# Edits to a minibinder against a Pseudomonas ABM domain-containing protein

The target is an ABM domain-containing protein from Pseudomonas.

Target sequence: MLMQTHITVLDAPPGRCEELGGYLRDLLEPVRGLEGCVAFELHRDRQRWQLLGSWRSNADLDRYFHAPLLQEVLDSAWRSGAIQHLESRAA

Starting sequence of the 92-residue minibinder: MTEEEIVKILVGQVKKVHEKMLGTTDAGILKELIKEVLEIFKKLKQYRAIKGRWIFMIIMTEYAIDNFLKGDITPEEFVEAIRSIYNDFLKN

The two are predicted to dock like this:
């Protein structure tokens, strides 16, 4: 069984890294509770946050991408200006 | 021109590039279209007016692109991922 790993990289503007982290921490418990979530972690490196998710299948990962909570959190962080840069990739 | 109007134009450009991707499985053509859409995404990411659904369209497209460029999925699998994104976010 090949797990699907997705990484979201988010950079905060200067001085707002902890504010961005606040938005992202709200995802941890709910996402870890989603069906097929093997691991979901938040890591910080300087001004950069990484959301690392491991999913049992592509269908489970797709369900995560469509989760209203994820959309609501990222929308809020983006509108507030807490995200300076965002990109997405596979492991 | 307002940021909202600019975002609408850029999303329309993304839609057209996605539509071109749906018409081919030629890896060389797909790679050129990827360069085009990534440049549009770079511009979109500069605007606060971008809505969360467009952010997700970008996230899902970039994930599919990375998998394709790494060779982890075929051109056909990539196009099917693009079709799903197009239907969910861009069709209307």
């Amino acid at each position: 069984m090949l797990m699907q790993t997705h990484i979201t990289v988010l950079d905060a503007p200067p001085g707002r890294c902890e504010e961005l982290g606040g938005y992202l921490r709200d995802l941890l418990e709910p996402v870890r509770g989603l069906e097929g979530c093997v691991a979901f972690e938040l890591h910080r490196d300087r001004q950069r946050w990484q959301l690392l998710g491991s999913w049992r299948s592509n269908a489970d990962l797709d369900r995560y991408f469509h989760a209203p909570l994820l959309q609501e959190v990222l929308d809020s962080a983006w509108r507030s200006g807490a995200i300076q840069h965002l990109e997405s990739r596979a492991a | 021109m307002t940021e909202e109007e600019i975002v609408k134009i850029l999303v329309g450009q993304v839609k057209k590039v996605h539509e071109k991707m749906l018409g081919t499985t030629d890896a060389g053509i797909l790679k050129e279209l990827i360069k085009e859409v990534l440049e549009i995404f770079k511009k979109l990411k500069q605007y606060r007016a971008i809505k969360g659904r467009w952010i997700f369209m970008i996230i899902m497209t970039e994930y599919a692109i990375d998998n394709f460029l790494k060779g982890d999925i075929t051109p056909e699998e990539f196009v099917e991922a693009i079709r799903s994104i197009y239907n969910d976010f861009l069709k209307n």

All structures and binding effects described here are computed predictions, not measurements.

## K51R

True or false: K51R strengthens predicted binding to the target? False; it is essentially unchanged.

Binder K51 sits in a loop and only grazes target D75, as does the arginine that replaces it. Elsewhere, binder E62 gains contact with target E87, while binder D88 loses its hydrogen bond to target H66. Exchanging positive side chains at such a marginal contact seems to matter little. The starting design remains the parent sequence.

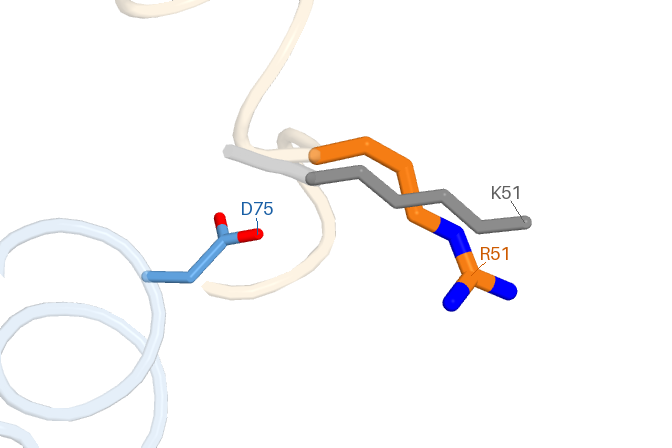
K51R beside target D75, with the old side chain in gray, the new one in orange and the target in blue. Only one of the repeated predictions is pictured each time, with dashes for its possible hydrogen bonds; the text goes by what most predictions agree on, which may be fewer bonds.

## K45W and E62Y

Do K45W and E62Y leave the candidate binding better or worse than the parent sequence? Far worse, by prediction.

Binder K45, in helix 2, lies against target W78 and hydrogen-bonds to the target backbone at L86. Binder E62, in helix 3, bonds to the backbone of target S88. The candidate cannot be placed reliably, so its contacts are unknown. Bulky rings may disrupt these polar links, but neither edit can be blamed alone. Both are dropped.

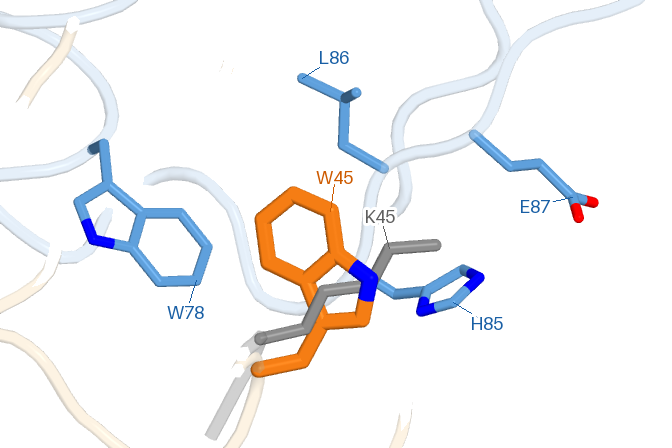
K45W with target W78, H85, L86 and E87.

## R48F and E62Q

Is binding better after R48F and E62Q, or not? It is not; the prediction is far worse.

In the parent sequence, loop residue R48 rests on target W78 and hydrogen-bonds to the target backbone at W78 and I83. A phenylalanine side chain cannot make those bonds, and glutamine removes the charge from binder E62 beside target S88. No dependable complex emerges to show which change matters, and neither is kept.

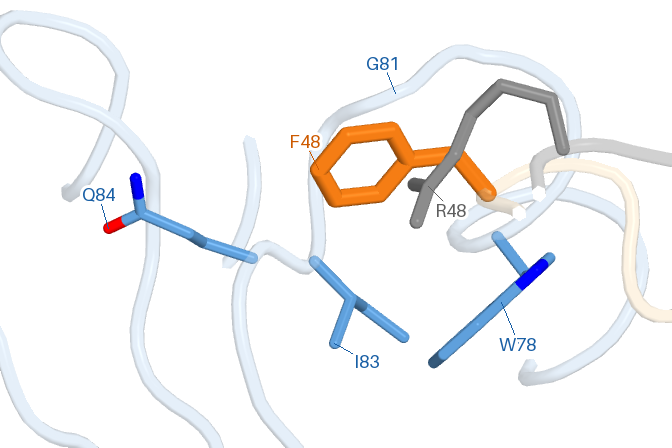
R48F laid onto the parent sequence's pose, with target W78, G81, I83 and Q84.

## F56Y and Y63T

What would you expect if F56Y and Y63T were applied to the binder? Expect much weaker binding.

Both positions are in helix 3. Binder F56 meets target L70, Q71 and L74, while binder Y63 spreads across target H6, L61, F65, R89 and A90. Threonine is probably too small to cover that patch, and tyrosine at 56 brings a hydroxyl toward leucines. Either could contribute, but the candidate's placement is uncertain. The parent sequence stays.

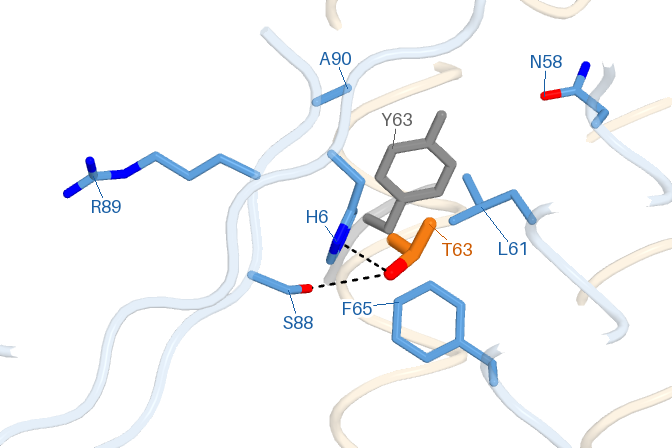
Y63T with target H6, N58, L61, F65, S88, R89 and A90.

## M60L

Could you say whether M60L is likely to hurt the interaction? Yes, it is predicted to hurt it badly.

Binder M60, in helix 3, nestles against target F65 and H66. With leucine there, no trustworthy binding arrangement is found. Both side chains are hydrophobic, so the likely issue is shape: slender, flexible methionine may fit where branched leucine cannot. M60 is retained.

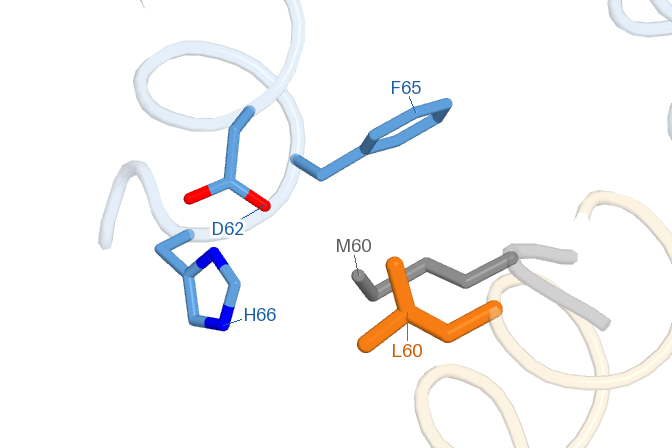
M60L with target D62, F65 and H66.

## K45R

True or false: K45R strengthens predicted binding? False; it becomes much weaker.

Arginine preserves the positive charge of binder K45, yet the candidate has no well-defined position on the target. Charge alone therefore seems insufficient. Lysine's narrow chain and compact amine may lie along target W78 and reach the L86 backbone in a way that the broad guanidinium group cannot. The edit is discarded.

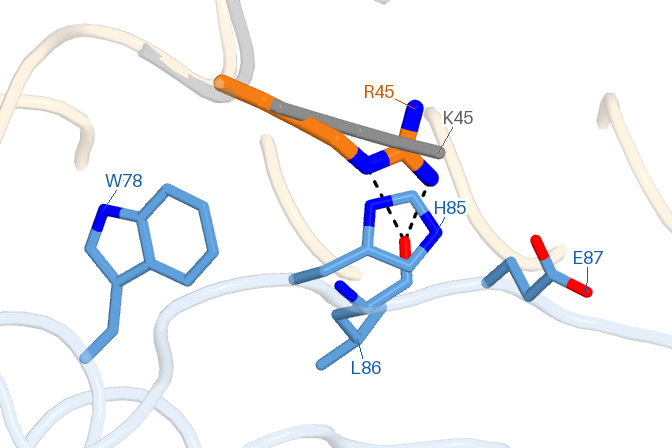
K45R with target W78, H85, L86 and E87.

## D88P

Does D88P leave the candidate binding better or worse than the parent sequence? Much worse, as modelled.

Binder D88, in helix 4, hydrogen-bonds to target H66; the proline's contacts cannot be assigned with confidence. The K51R candidate loses that same bond with no net cost, so the likelier cause is proline itself, which lacks a backbone amide hydrogen and tends to distort helices. D88 stays.

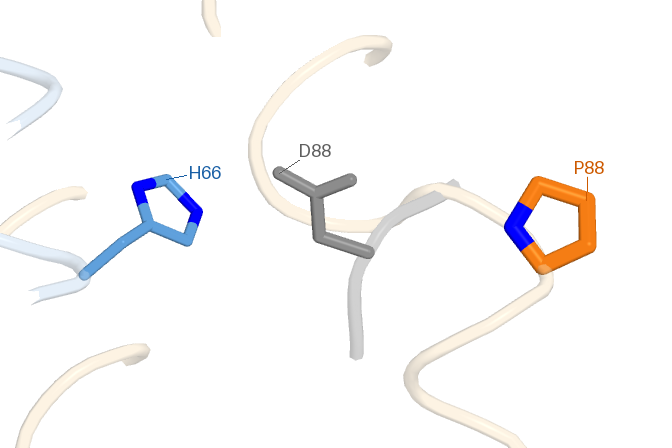
D88P laid onto the parent sequence's pose, with target H66.

## K45I

Is binding better after K45I, or not? No, it is predicted to be far worse.

Isoleucine offers a hydrophobic surface for target W78, but has no amine to bond with the backbone of target L86. The modelled complex is too uncertain to read. Together with K45R, this suggests that the site depends on both lysine's shape and its polar tip. The parent sequence is unchanged.

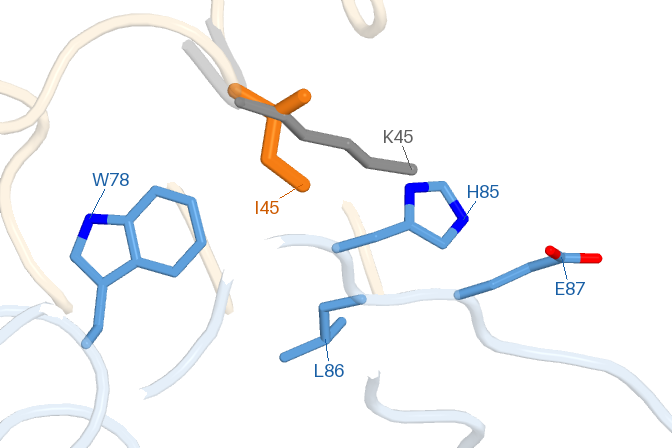
K45I with target W78, H85, L86 and E87.

## D66S

What would you expect from applying D66S? Expect much stronger binding.

Binder D66, in helix 3, touches target R89 and hydrogen-bonds to the backbone of target A90. Serine keeps these interactions and also settles against A90. An acid beside an arginine might look ideal, but a smaller polar group appears to fit the end of this target strand more closely. D66S joins the parent sequence.

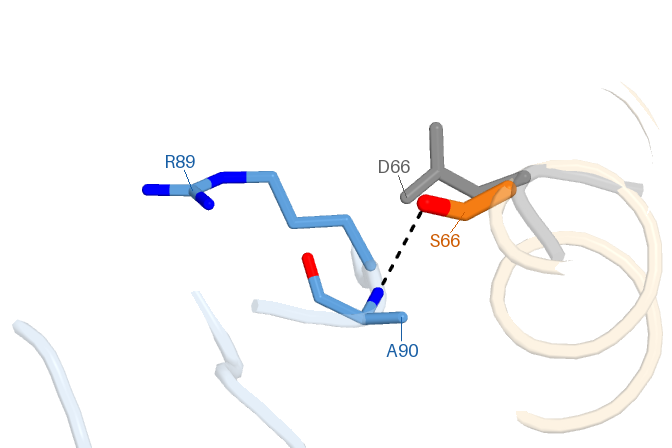
D66S with target R89 and A90.

## R48L

Is R48L likely to hurt the interaction with the target? Yes, predicted binding weakens.

In the current parent sequence, R48 leans on target W78 and hydrogen-bonds to the backbone of target I83. Leucine loses the bond and only brushes target W78 and G81. One possible reading is that a purely hydrophobic side chain, with little surface to bury itself against, suits this loop poorly. The edit is not kept.

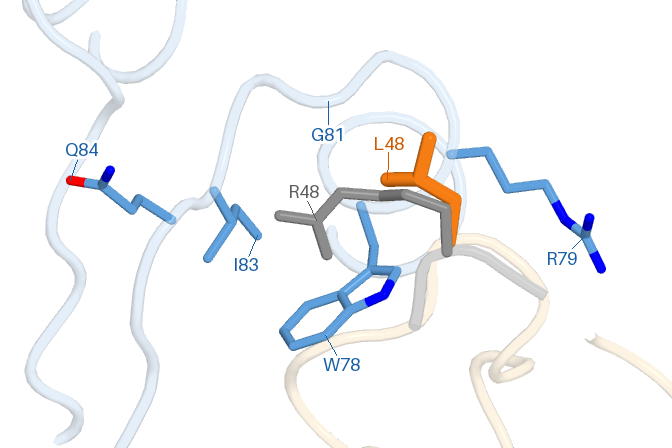
R48L with target W78, R79, G81, I83 and Q84.

## D72Q and F89Y

True or false: D72Q and F89Y together strengthen binding? True, predicted binding improves.

Neither binder D72, in a loop, nor binder F89, in helix 4, has a steady target contact beforehand. Now Q72 hydrogen-bonds to the backbone of target A91 and Y89 to target H66, while binder D88 gives up its bond to H66. Each edit adds a hydrogen-bond donor, which plausibly helps, though their contributions cannot be separated. Both enter the parent sequence.

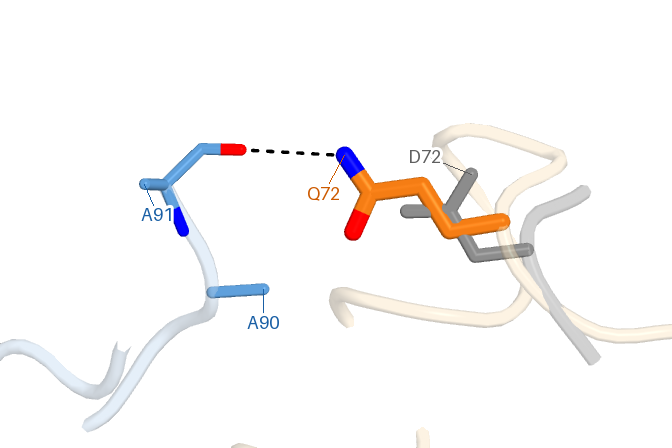
D72Q with target A90 and A91.

## E62L

Does E62L leave the candidate binding better or worse than the parent sequence? The prediction is far worse.

Binder E62 lies along target E87 and S88 and hydrogen-bonds to the S88 backbone. Leucine retains only the packing against S88. Binder S66 also loses its packing against target A90, as does binder K70 against target A91. The glutamate may thus help hold helix 3 along the target strand, and it stays.

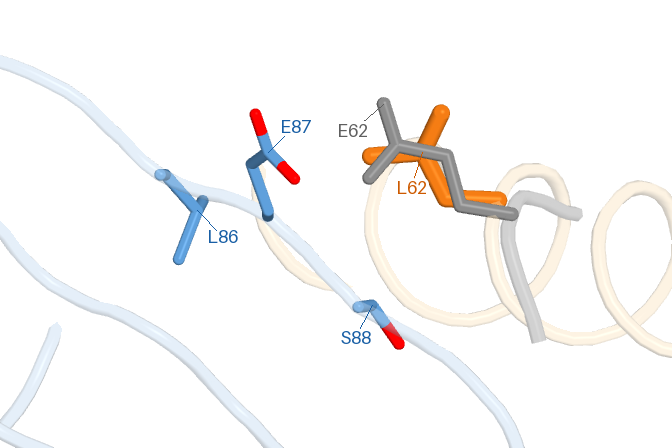
E62L with target L86, E87 and S88.

## K45I alongside S66, Q72 and Y89

Is binding better after K45I in the current parent sequence, or not? It is not; modelled binding is worse.

This time the contacts can be read. Binder I45 sits against target W78 and L86, but lysine's hydrogen bond to the L86 backbone is gone. So are the backbone bond from binder Y47 to target W78 and the packing of binder K70 against target A91. Hydrophobic contact apparently does not repay these losses, although the improved interface may cushion them. K45 remains.

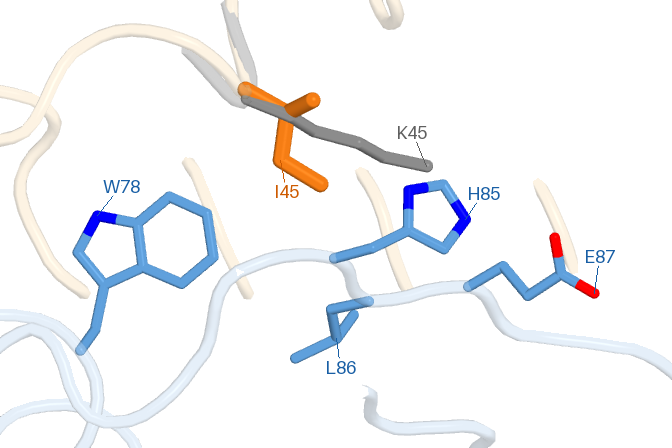
K45I beside target W78, H85, L86 and E87.

## F56I

What would you expect if the binder carried F56I? Expect much stronger binding.

Isoleucine keeps phenylalanine's contacts with target L70 and Q71 but gives up L74. Its binder neighbor I55 now reaches target L74 and L86, and binder D88 regains its bond to target H66. Target A91 loses its packing with binder K70 and its bond to binder Q72. The smaller side chain may let helix 3 seat more snugly, outweighing those losses. F56I is carried forward.

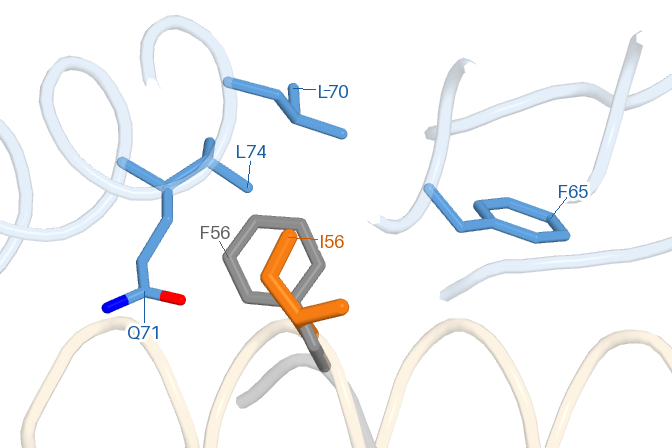
F56I with target F65, L70, Q71 and L74.

## R53M

Could you say whether R53M is likely to hurt the interaction? No, it is predicted to stay about the same.

Binder R53, in helix 3, makes only glancing contact with target Q71, and methionine does likewise. Binder Y89 loses its packing against target H66 without an evident net cost. The charge at 53 seems to contribute little, and the parent sequence stands.

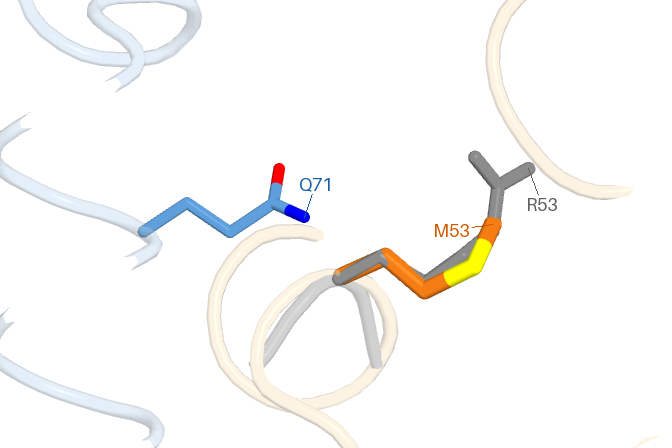
R53M with target Q71.

## Y47F

True or false: Y47F strengthens binding to the target? False; computed binding is essentially unchanged.

This binder loop residue hydrogen-bonds to target W78 through its own backbone, and phenylalanine preserves that bond. The tyrosine hydroxyl takes no part in it, which probably explains why removing it has so little effect. The parent sequence keeps Y47.

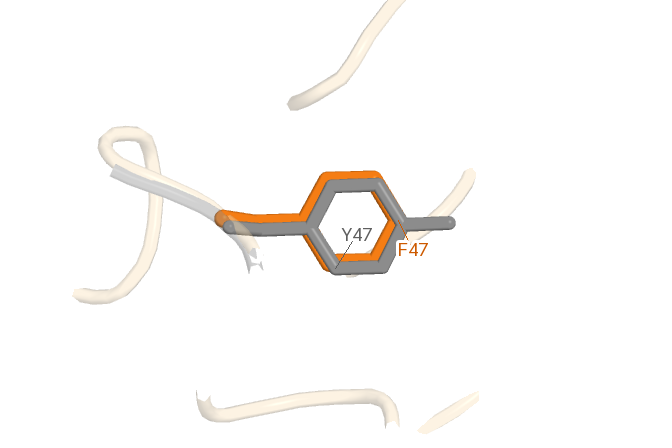
Y47F, with no target residue close enough to be drawn.

## N67F and K70R

Do N67F and K70R leave the candidate binding better or worse than the parent sequence? Worse, according to the prediction.

In helix 3, binder N67 skims target A90, and phenylalanine makes fuller contact there. Binder R70, like K70, hydrogen-bonds to the target backbone at A90 and A91 while sitting near the like charge of target R89. Binder Y89 loses its packing against target H66, but that also happens harmlessly with R53M. The contacts do not explain the decline, and both edits are dropped.

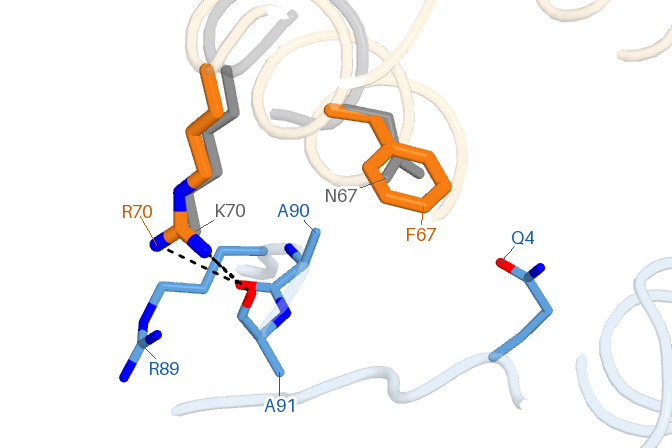
K70R and N67F with target Q4, R89, A90 and A91.

## R48T

Is binding better after R48T, or not? Not better; it is predicted to be about equal.

Threonine gives up arginine's packing against target W78 and its bond to the target I83 backbone, leaving faint contact with target W78 and R79. Binder Q72 regains its bond to the backbone of target A91, which may compensate. Arginine's contacts thus seem dispensable, and a small polar residue may suit the loop better than leucine does. The parent sequence keeps R48.

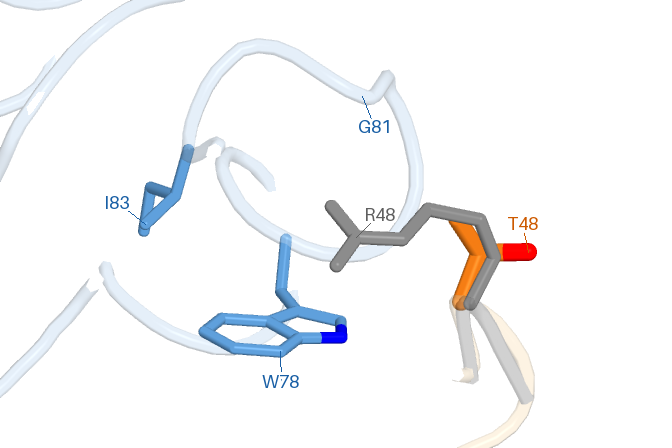
R48T with target W78, G81 and I83.

## F56I, D66S, D72Q and F89Y together

The best design overall carries these four edits and is predicted to bind far better than the starting design.

Final sequence: MTEEEIVKILVGQVKKVHEKMLGTTDAGILKELIKEVLEIFKKLKQYRAIKGRWIIMIIMTEYAISNFLKGQITPEEFVEAIRSIYNDYLKN

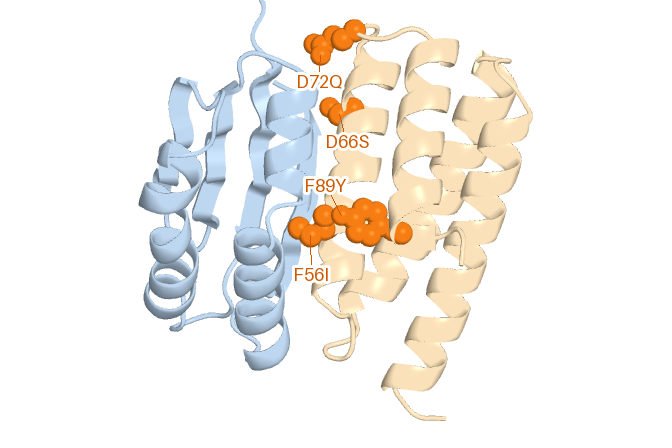
The whole final complex, with the target in pale blue, the binder in pale orange and the side chains that differ from the start as orange spheres.

## What this target wants from a binder

The predictions favor a closely fitted helix 3. Binder I55, I56, I59, M60 and Y63 cover a largely hydrophobic target surface that includes L61, F65, L70, L74 and L86. Shape appears to matter here: isoleucine is preferred to phenylalanine at 56, and methionine to leucine at 60. Nearby, binder residues 45, 47, 48, 50 and 55 gather around target W78.

Around this core, the predictions favor polar side chains that reach the target backbone: lysine at 45 for target L86, glutamate at 62 for target S88, and a small serine at 66 for target A90. Binder Q72 and Y89 are favored as a pair. Binder positions 47, 51 and 53 tolerate the replacements tried, and 48 accepts threonine.

The predictions argue against arginine or isoleucine at binder position 45, leucine at 48, 60 or 62, and proline at 88 in helix 4. They also disfavor K45W with E62Y, R48F with E62Q, F56Y with Y63T, and N67F with K70R, although those edits are judged only in pairs.